# Fitting a nanobody to an ACT domain-containing protein

A phenylalanine stands on a beta strand of our target, an ACT domain-containing protein from Bacillota, offering an aromatic ring amid polar and charged neighbours. The binder is a nanobody. All structures and outcomes here come from computational prediction, not measurement.

Target sequence, possibly a single domain of the protein: MLVNQIAVFLENRKGRICEFSRVLKEADVNIQAMSIADTMEYGILRAITDNNEKAIKVLKENGFNVASTDLVGFKVDDKPGEMYKVLQILDEHKINIAYLYSFARAGAAKSVILLKVDDNDETMKILKASGINLIDDNVL

Starting nanobody: EVQLVESGGGQVETGGSLRLSCQASGSNFGDLIVAWFRQRPGKEREFVATINIATGGTTYGSSVKGRFTISRDNAKSTVYLQMNSLKPEDTAVYYCYAGNDVSYSWGQGTQVTVSS

Computed backbone of the complex, before any changes:
Amino acid sequence: MLVNQIAVFLENRKGRICEFSRVLKEADVNIQAMSIADTMEYGILRAITDNNEKAIKVLKENGFNVASTDLVGFKVDDKPGEMYKVLQILDEHKINIAYLYSFARAGAAKSVILLKVDDNDETMKILKASGINLIDDNVL
Amino acid sequence: EVQLVESGGGQVETGGSLRLSCQASGSNFGDLIVAWFRQRPGKEREFVATINIATGGTTYGSSVKGRFTISRDNAKSTVYLQMNSLKPEDTAVYYCYAGNDVSYSWGQGTQVTVSS
């Protein structure tokens, strides 16, 4: 019940994001979600793909520093305050969130939330007990 | 959070060599990407070299390729930058960077001065 993410470490060289996209395109790997974080000197490109195993292989062959990470994922109704309700539950249980990102497809009634936390199992238990619908790679 | 301590800087003559060390403490050394950056006088911080601790894979900046070698010693949680054939243009403060998907840290920097 986890969402696997790849992380690509970029030394902030020009054209590296375009090269990343080209490598995945040539390998027939679809990027389902993507986010870039951090400084102008060194960045982290986080991505969810339809085939992370293949993505990691081809990215490494093309000189990228790549890692993978499991995230806790859930959906919330796309209404004011729905994300706050979930984040409040996690805060009450002292869950540290290292980062999150969210996205919604056009016309979707729900937003997808992805969290990086210290303890995935504990966080999943808390969310399940609170009636939150967890997701995995297949629900994206 | 990983803590980084650089060492090995100093003054050296043109053509000489230095070895910089970056010792990491904290959990998960094996999951780190470790890099060296440098800031030359009057310039922005620039990429020097990186190593993926898990795989041993390395990448170098064009200005140092062939002269500098980045390496690791997992038992000591340490990354090295061997700098050979040093030039006055290599004079800079050298910074260690380490990170994983969750967090990153910079060292305080170590001065390298290459004299004519």

Numbering runs sequentially along each chain, without an antibody scheme. That phenylalanine is target F9, and binder I33 in CDR1 starts out against it. The nanobody's framework leans on target E11, E41 and Y42, while CDR3 reaches target R46, Y99 and K116. Each variant edits the incumbent, the best nanobody so far, and is compared with it.

1. Q: What do G57A, Y97R and D101L do together? A: The variant underperforms in silico, and the starting design stays. In CDR3, D101 has a salt bridge to target R46 and hydrogen bonds to target Q5, T69 and Y99, none of which a leucine side chain can make. Binder Y97 rests on target Y42, while G57 in CDR2 grazes target N65. Losing the acid is a plausible cost, but the variant cannot be placed reliably and no edit is isolated.

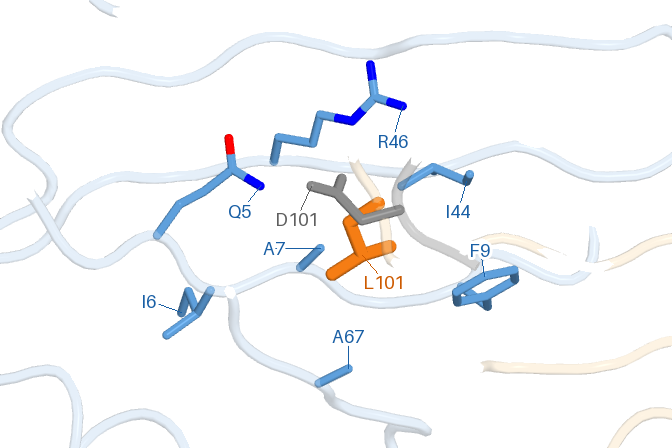
D101L near target Q5, A7, F9 and R46, with the old side chain gray, the new one orange and target residues blue. Here and below, any dashes link polar atoms that lie close in one sampled model; the description keeps to bonds found in a majority of the models.

2. Q: How does S103Y in CDR3 fare? A: It is predicted to be neutral and is not kept. Neither serine nor tyrosine makes lasting contact with the target, so the added ring apparently finds nothing to rest on.

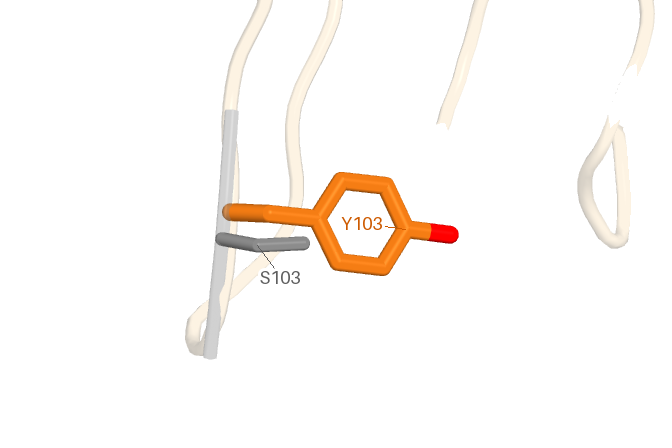
S103Y, with no target residue near enough to draw.

3. Q: What follows from A35V, G99N and V102I? A: The modelled interaction gets weaker, so the incumbent stands. Beforehand, A35 in CDR1 brushes target Y42, while in CDR3 G99 has no stable partner and V102 lies against target K116. Each edit adds bulk, which suggests crowding, but without a dependable pose that remains a guess.

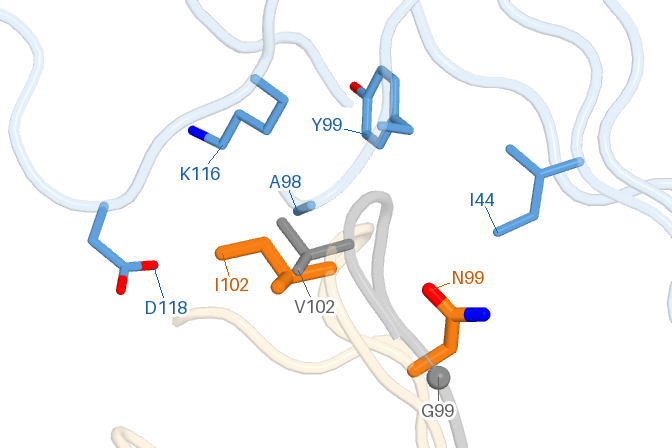
V102I and G99N, with target I44, A98, Y99 and K116.

4. Q: What about T55D, D101E and Y104G? A: This variant outperforms the starting design in silico, and all three edits carry forward. In CDR2, T55 hardly reaches K60 on a target helix, whereas D55 forms a salt bridge with it. The longer E101 keeps the bridge to target R46 and adds one to K116, giving up hydrogen bonds to target Q5 and T69. Y104G removes a CDR3 contact with target T39. Pairing acids with lysines may explain the gain, though no single edit can claim it.

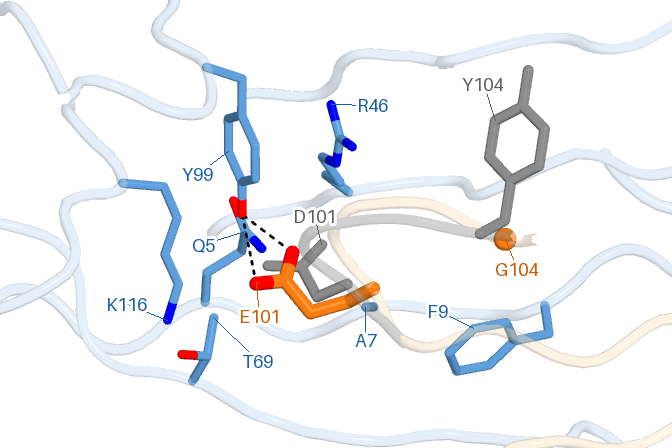
D101E and Y104G, with target Q5, R46, T69, Y99 and K116.

5. Q: What does G57F do in CDR2? A: The modelled interaction gets stronger, making this the incumbent. Where glycine only skims target N65, phenylalanine lies across target K60, G63, F64 and N65. Nearby, binder N52 gains a hydrogen bond to target N65. The ring probably covers surface that glycine leaves bare: even a polar patch offers backbone and the hydrocarbon stem of a lysine to pack against.

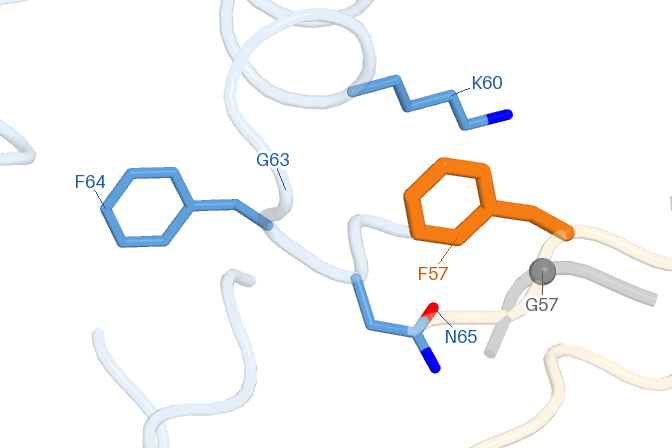
G57F beside target K60, G63, F64 and N65.

6. Q: Where does I33T in CDR1 land? A: It scores below the incumbent and is dropped. Isoleucine touches both target F9 and N65, but threonine retains only F9. The smaller, more polar side chain seems to fill this space less well.

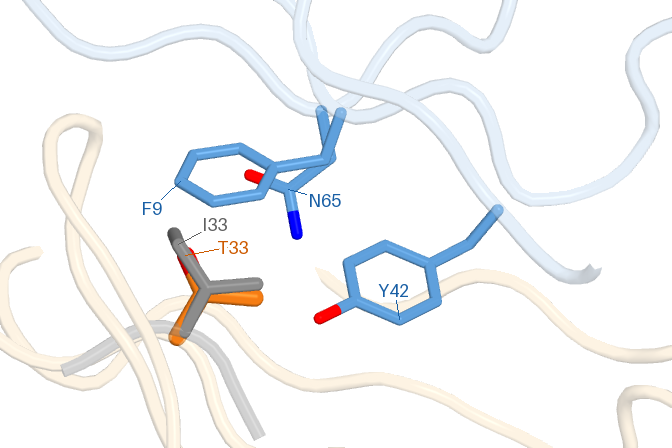
I33T with target F9, Y42 and N65.

7. Q: And I33R at the same position? A: It is predicted to be deleterious, so I33 remains. Arginine also keeps target F9 and loses N65. Elsewhere, binder N52 loses its hydrogen bond to the backbone of target V66, binder E101 its salt bridge to target K116, and binder V102 its backbone hydrogen bond to target R46. With both a short polar and a long charged replacement falling behind, the position appears to prefer a hydrophobic side chain.

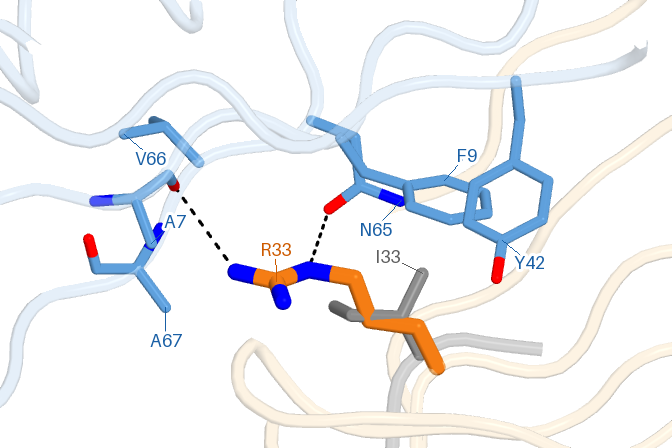
I33R among target F9, Y42, N65, V66 and A67.

8. Q: What is the effect of T50V in CDR2? A: The variant underperforms in silico and is set aside. T50 hydrogen bonds to target Y42 and N65. Valine has nearly the same shape, with a methyl in place of the hydroxyl, so those bonds disappear and only a glancing contact with N65 survives. Binder I33 also parts from target N65. Such a close swap points to the hydroxyl as the useful feature.

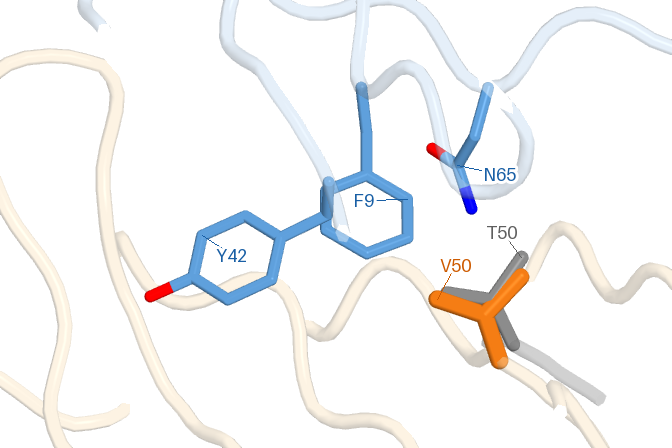
T50V alongside target F9, Y42 and N65.

9. Q: How do T50L, F57Y and V102G combine? A: They score far below the incumbent, and none is kept. Leucine cannot reproduce T50's hydrogen bonds to target Y42 and N65. Tyrosine adds a hydroxyl to the ring lying by target K60, and glycine removes the side chain nestled against target A98, Y99 and K116. Any of these could contribute, and no trustworthy pose emerges to show what happens.

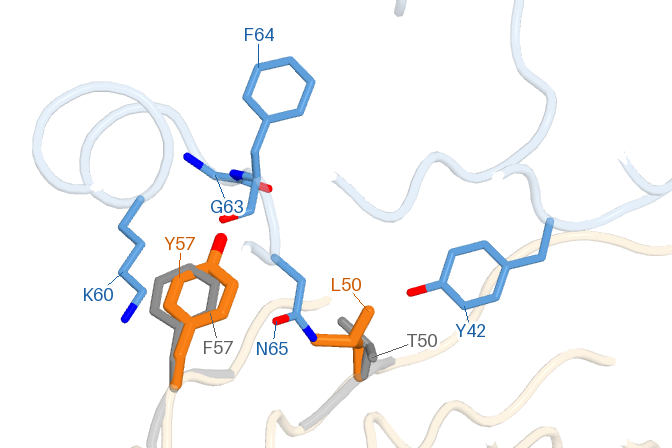
F57Y and T50L laid onto the earlier design's pose, with target Y42, K60, G63, F64 and N65.

10. Q: What comes of I33R, I51L and F57N? A: The modelled interaction gets much weaker, and the incumbent holds. I33R is already unfavorable alone. F57N also removes the ring covering target K60 and G63 through N65, while I51 in CDR2 has only a faint contact with target N65 to lose. Reduced hydrophobic packing is a reasonable suspect, but the variant's placement is too uncertain to check.

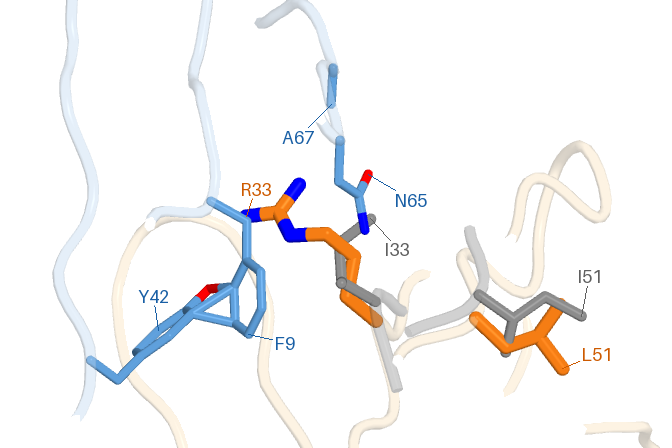
I33R and I51L, with target F9, Y42, N65 and A67.

11. Q: What does N100Y change in CDR3? A: The edit is predicted to be deleterious and is discarded. N100 just grazes target F9 and I44, whereas Y100 sits against target T69 and makes a backbone hydrogen bond to target R46. The pose shifts, bringing binder A35 and F37 onto target F9. However, binder I33 leaves target N65, binder F37 and R45 leave target E41, and binder E44 comes close to that same acid. Charge repulsion and lost packing may outweigh the new contacts.

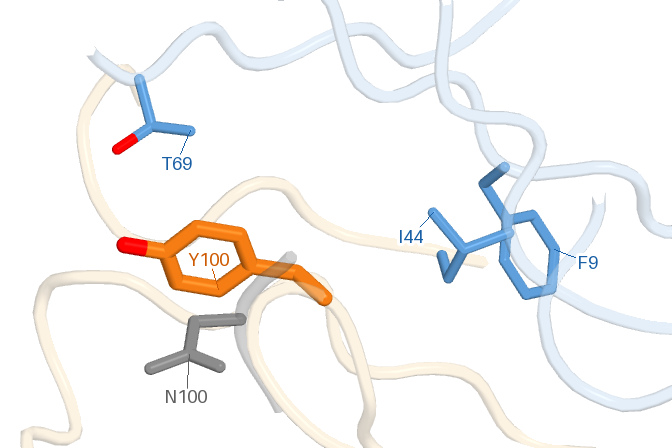
N100Y with target F9, I44 and T69.

12. Q: How does the set N52S, F57V and N100D compare? A: It scores below the incumbent, which stays. S52 lacks the asparagine's hydrogen bonds to target N65 and the V66 backbone. V57 merely brushes target G63, and D100 has no steady partner. The salt bridges from binder D55 and E101 to target K60 and K116 vanish, as does binder V102's backbone bond to target R46. Shrinking the CDR2 side chains may loosen the wider interface, though N100D could share the blame.

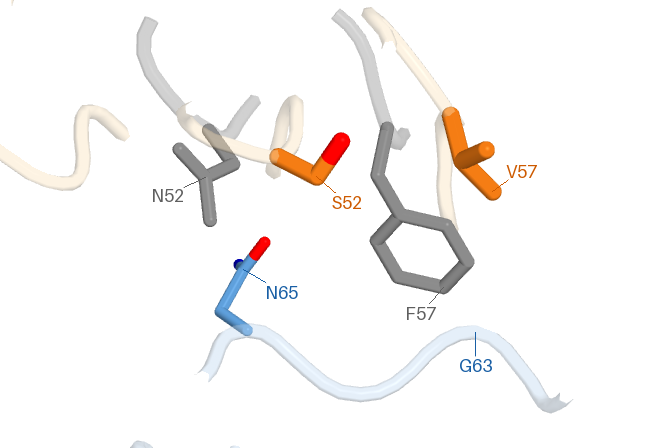
F57V and N52S near target G63 and N65, with the old binder laid onto the new pose.

13. Q: What happens with E101D, which restores the starting residue? A: It is predicted to be beneficial and joins the incumbent. Aspartate lets go of target A7 but keeps the salt bridge to target K116, the hydrogen bond to Y99 and the backbone bond to R46. The pose shifts: binder I33 trades target N65 for V66 and A67, binder A35 meets target F9, and binder F37 and R45 leave target E41. The shorter acid may let the nanobody settle better on the strands. This also cautions against crediting D101E for the gain in variant 4.

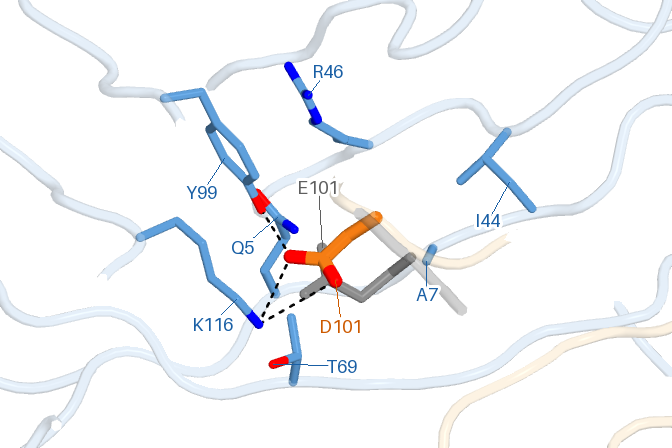
E101D amid target A7, R46, T69, Y99 and K116.

14. Q: How does L32Y in CDR1 perform? A: It scores level with the incumbent and is not adopted. Neither residue engages the target consistently. Neighbouring binder I33 regains contact with target N65, with no evident benefit.

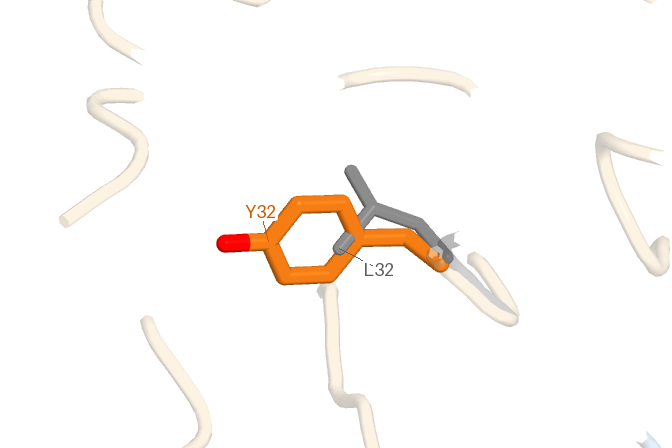
L32Y, with no target residue within drawing range.

15. Q: What results from N28T, V34A and G104Y? A: The modelled interaction is about unchanged, so the incumbent remains. The CDR1 positions, 28 and 34, have no stable target contact before or after. The restored Y104 rests on target D38, while binder T50 and T59 pick up packing against target N65 and G63, respectively. The contacts do not explain why these additions bring no gain.

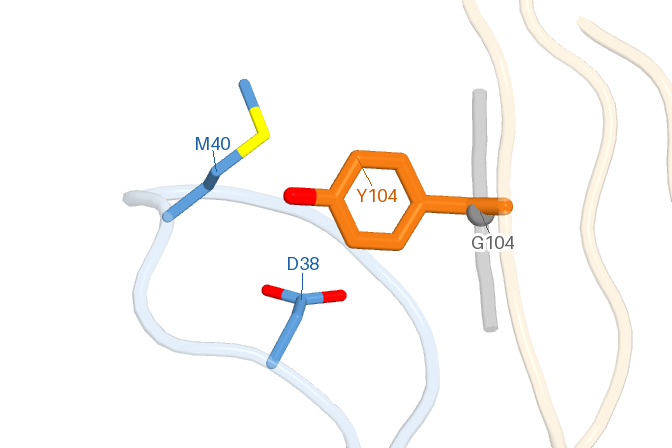
G104Y with target D38 and M40.

The best design overall is variant 13, which scores far above the start and has a confidently predicted interface. It carries T55D, G57F and Y104G, with position 101 back at aspartate.

Final nanobody: EVQLVESGGGQVETGGSLRLSCQASGSNFGDLIVAWFRQRPGKEREFVATINIADGFTTYGSSVKGRFTISRDNAKSTVYLQMNSLKPEDTAVYYCYAGNDVSGSWGQGTQVTVSS

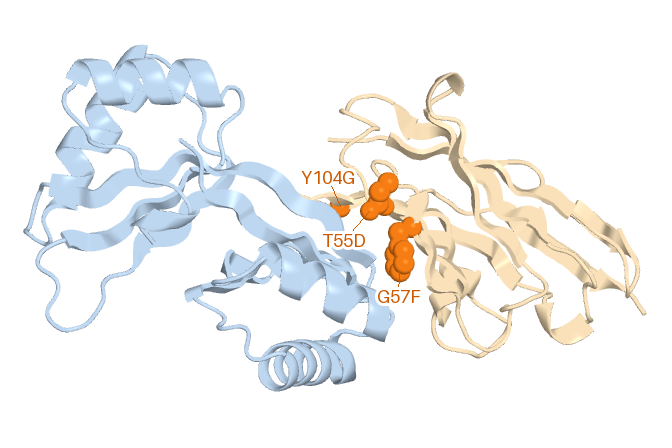
The final complex, with the target pale blue, the binder pale orange and side chains that differ from the start as orange spheres.

What does this target want from a binder? Around target F9, the predictions favor a largely hydrophobic cover, supplied by binder I33, A35, F37, F47 and Y97, with binder W106 against target Y42. Of these, only position 33 is tested alone, and isoleucine is preferred to threonine or arginine.

In CDR2, they favor a phenylalanine at 57 lying on target K60 and N65, and a hydroxyl at 50 to hydrogen bond with N65. An amide at 52 for the backbone of target V66 and an acid at 55 for target K60 fit too, though both are varied only alongside other edits. In CDR3, they favor a short acid at 101 facing target Y99 and K116, and more tentatively a valine at 102.

The predictions argue against removing the hydroxyl at 50, putting tyrosine at 100 or, judging from combined edits, shrinking the side chain at 57. Adding a ring at 32 or 103, where it finds no partner, brings no predicted benefit.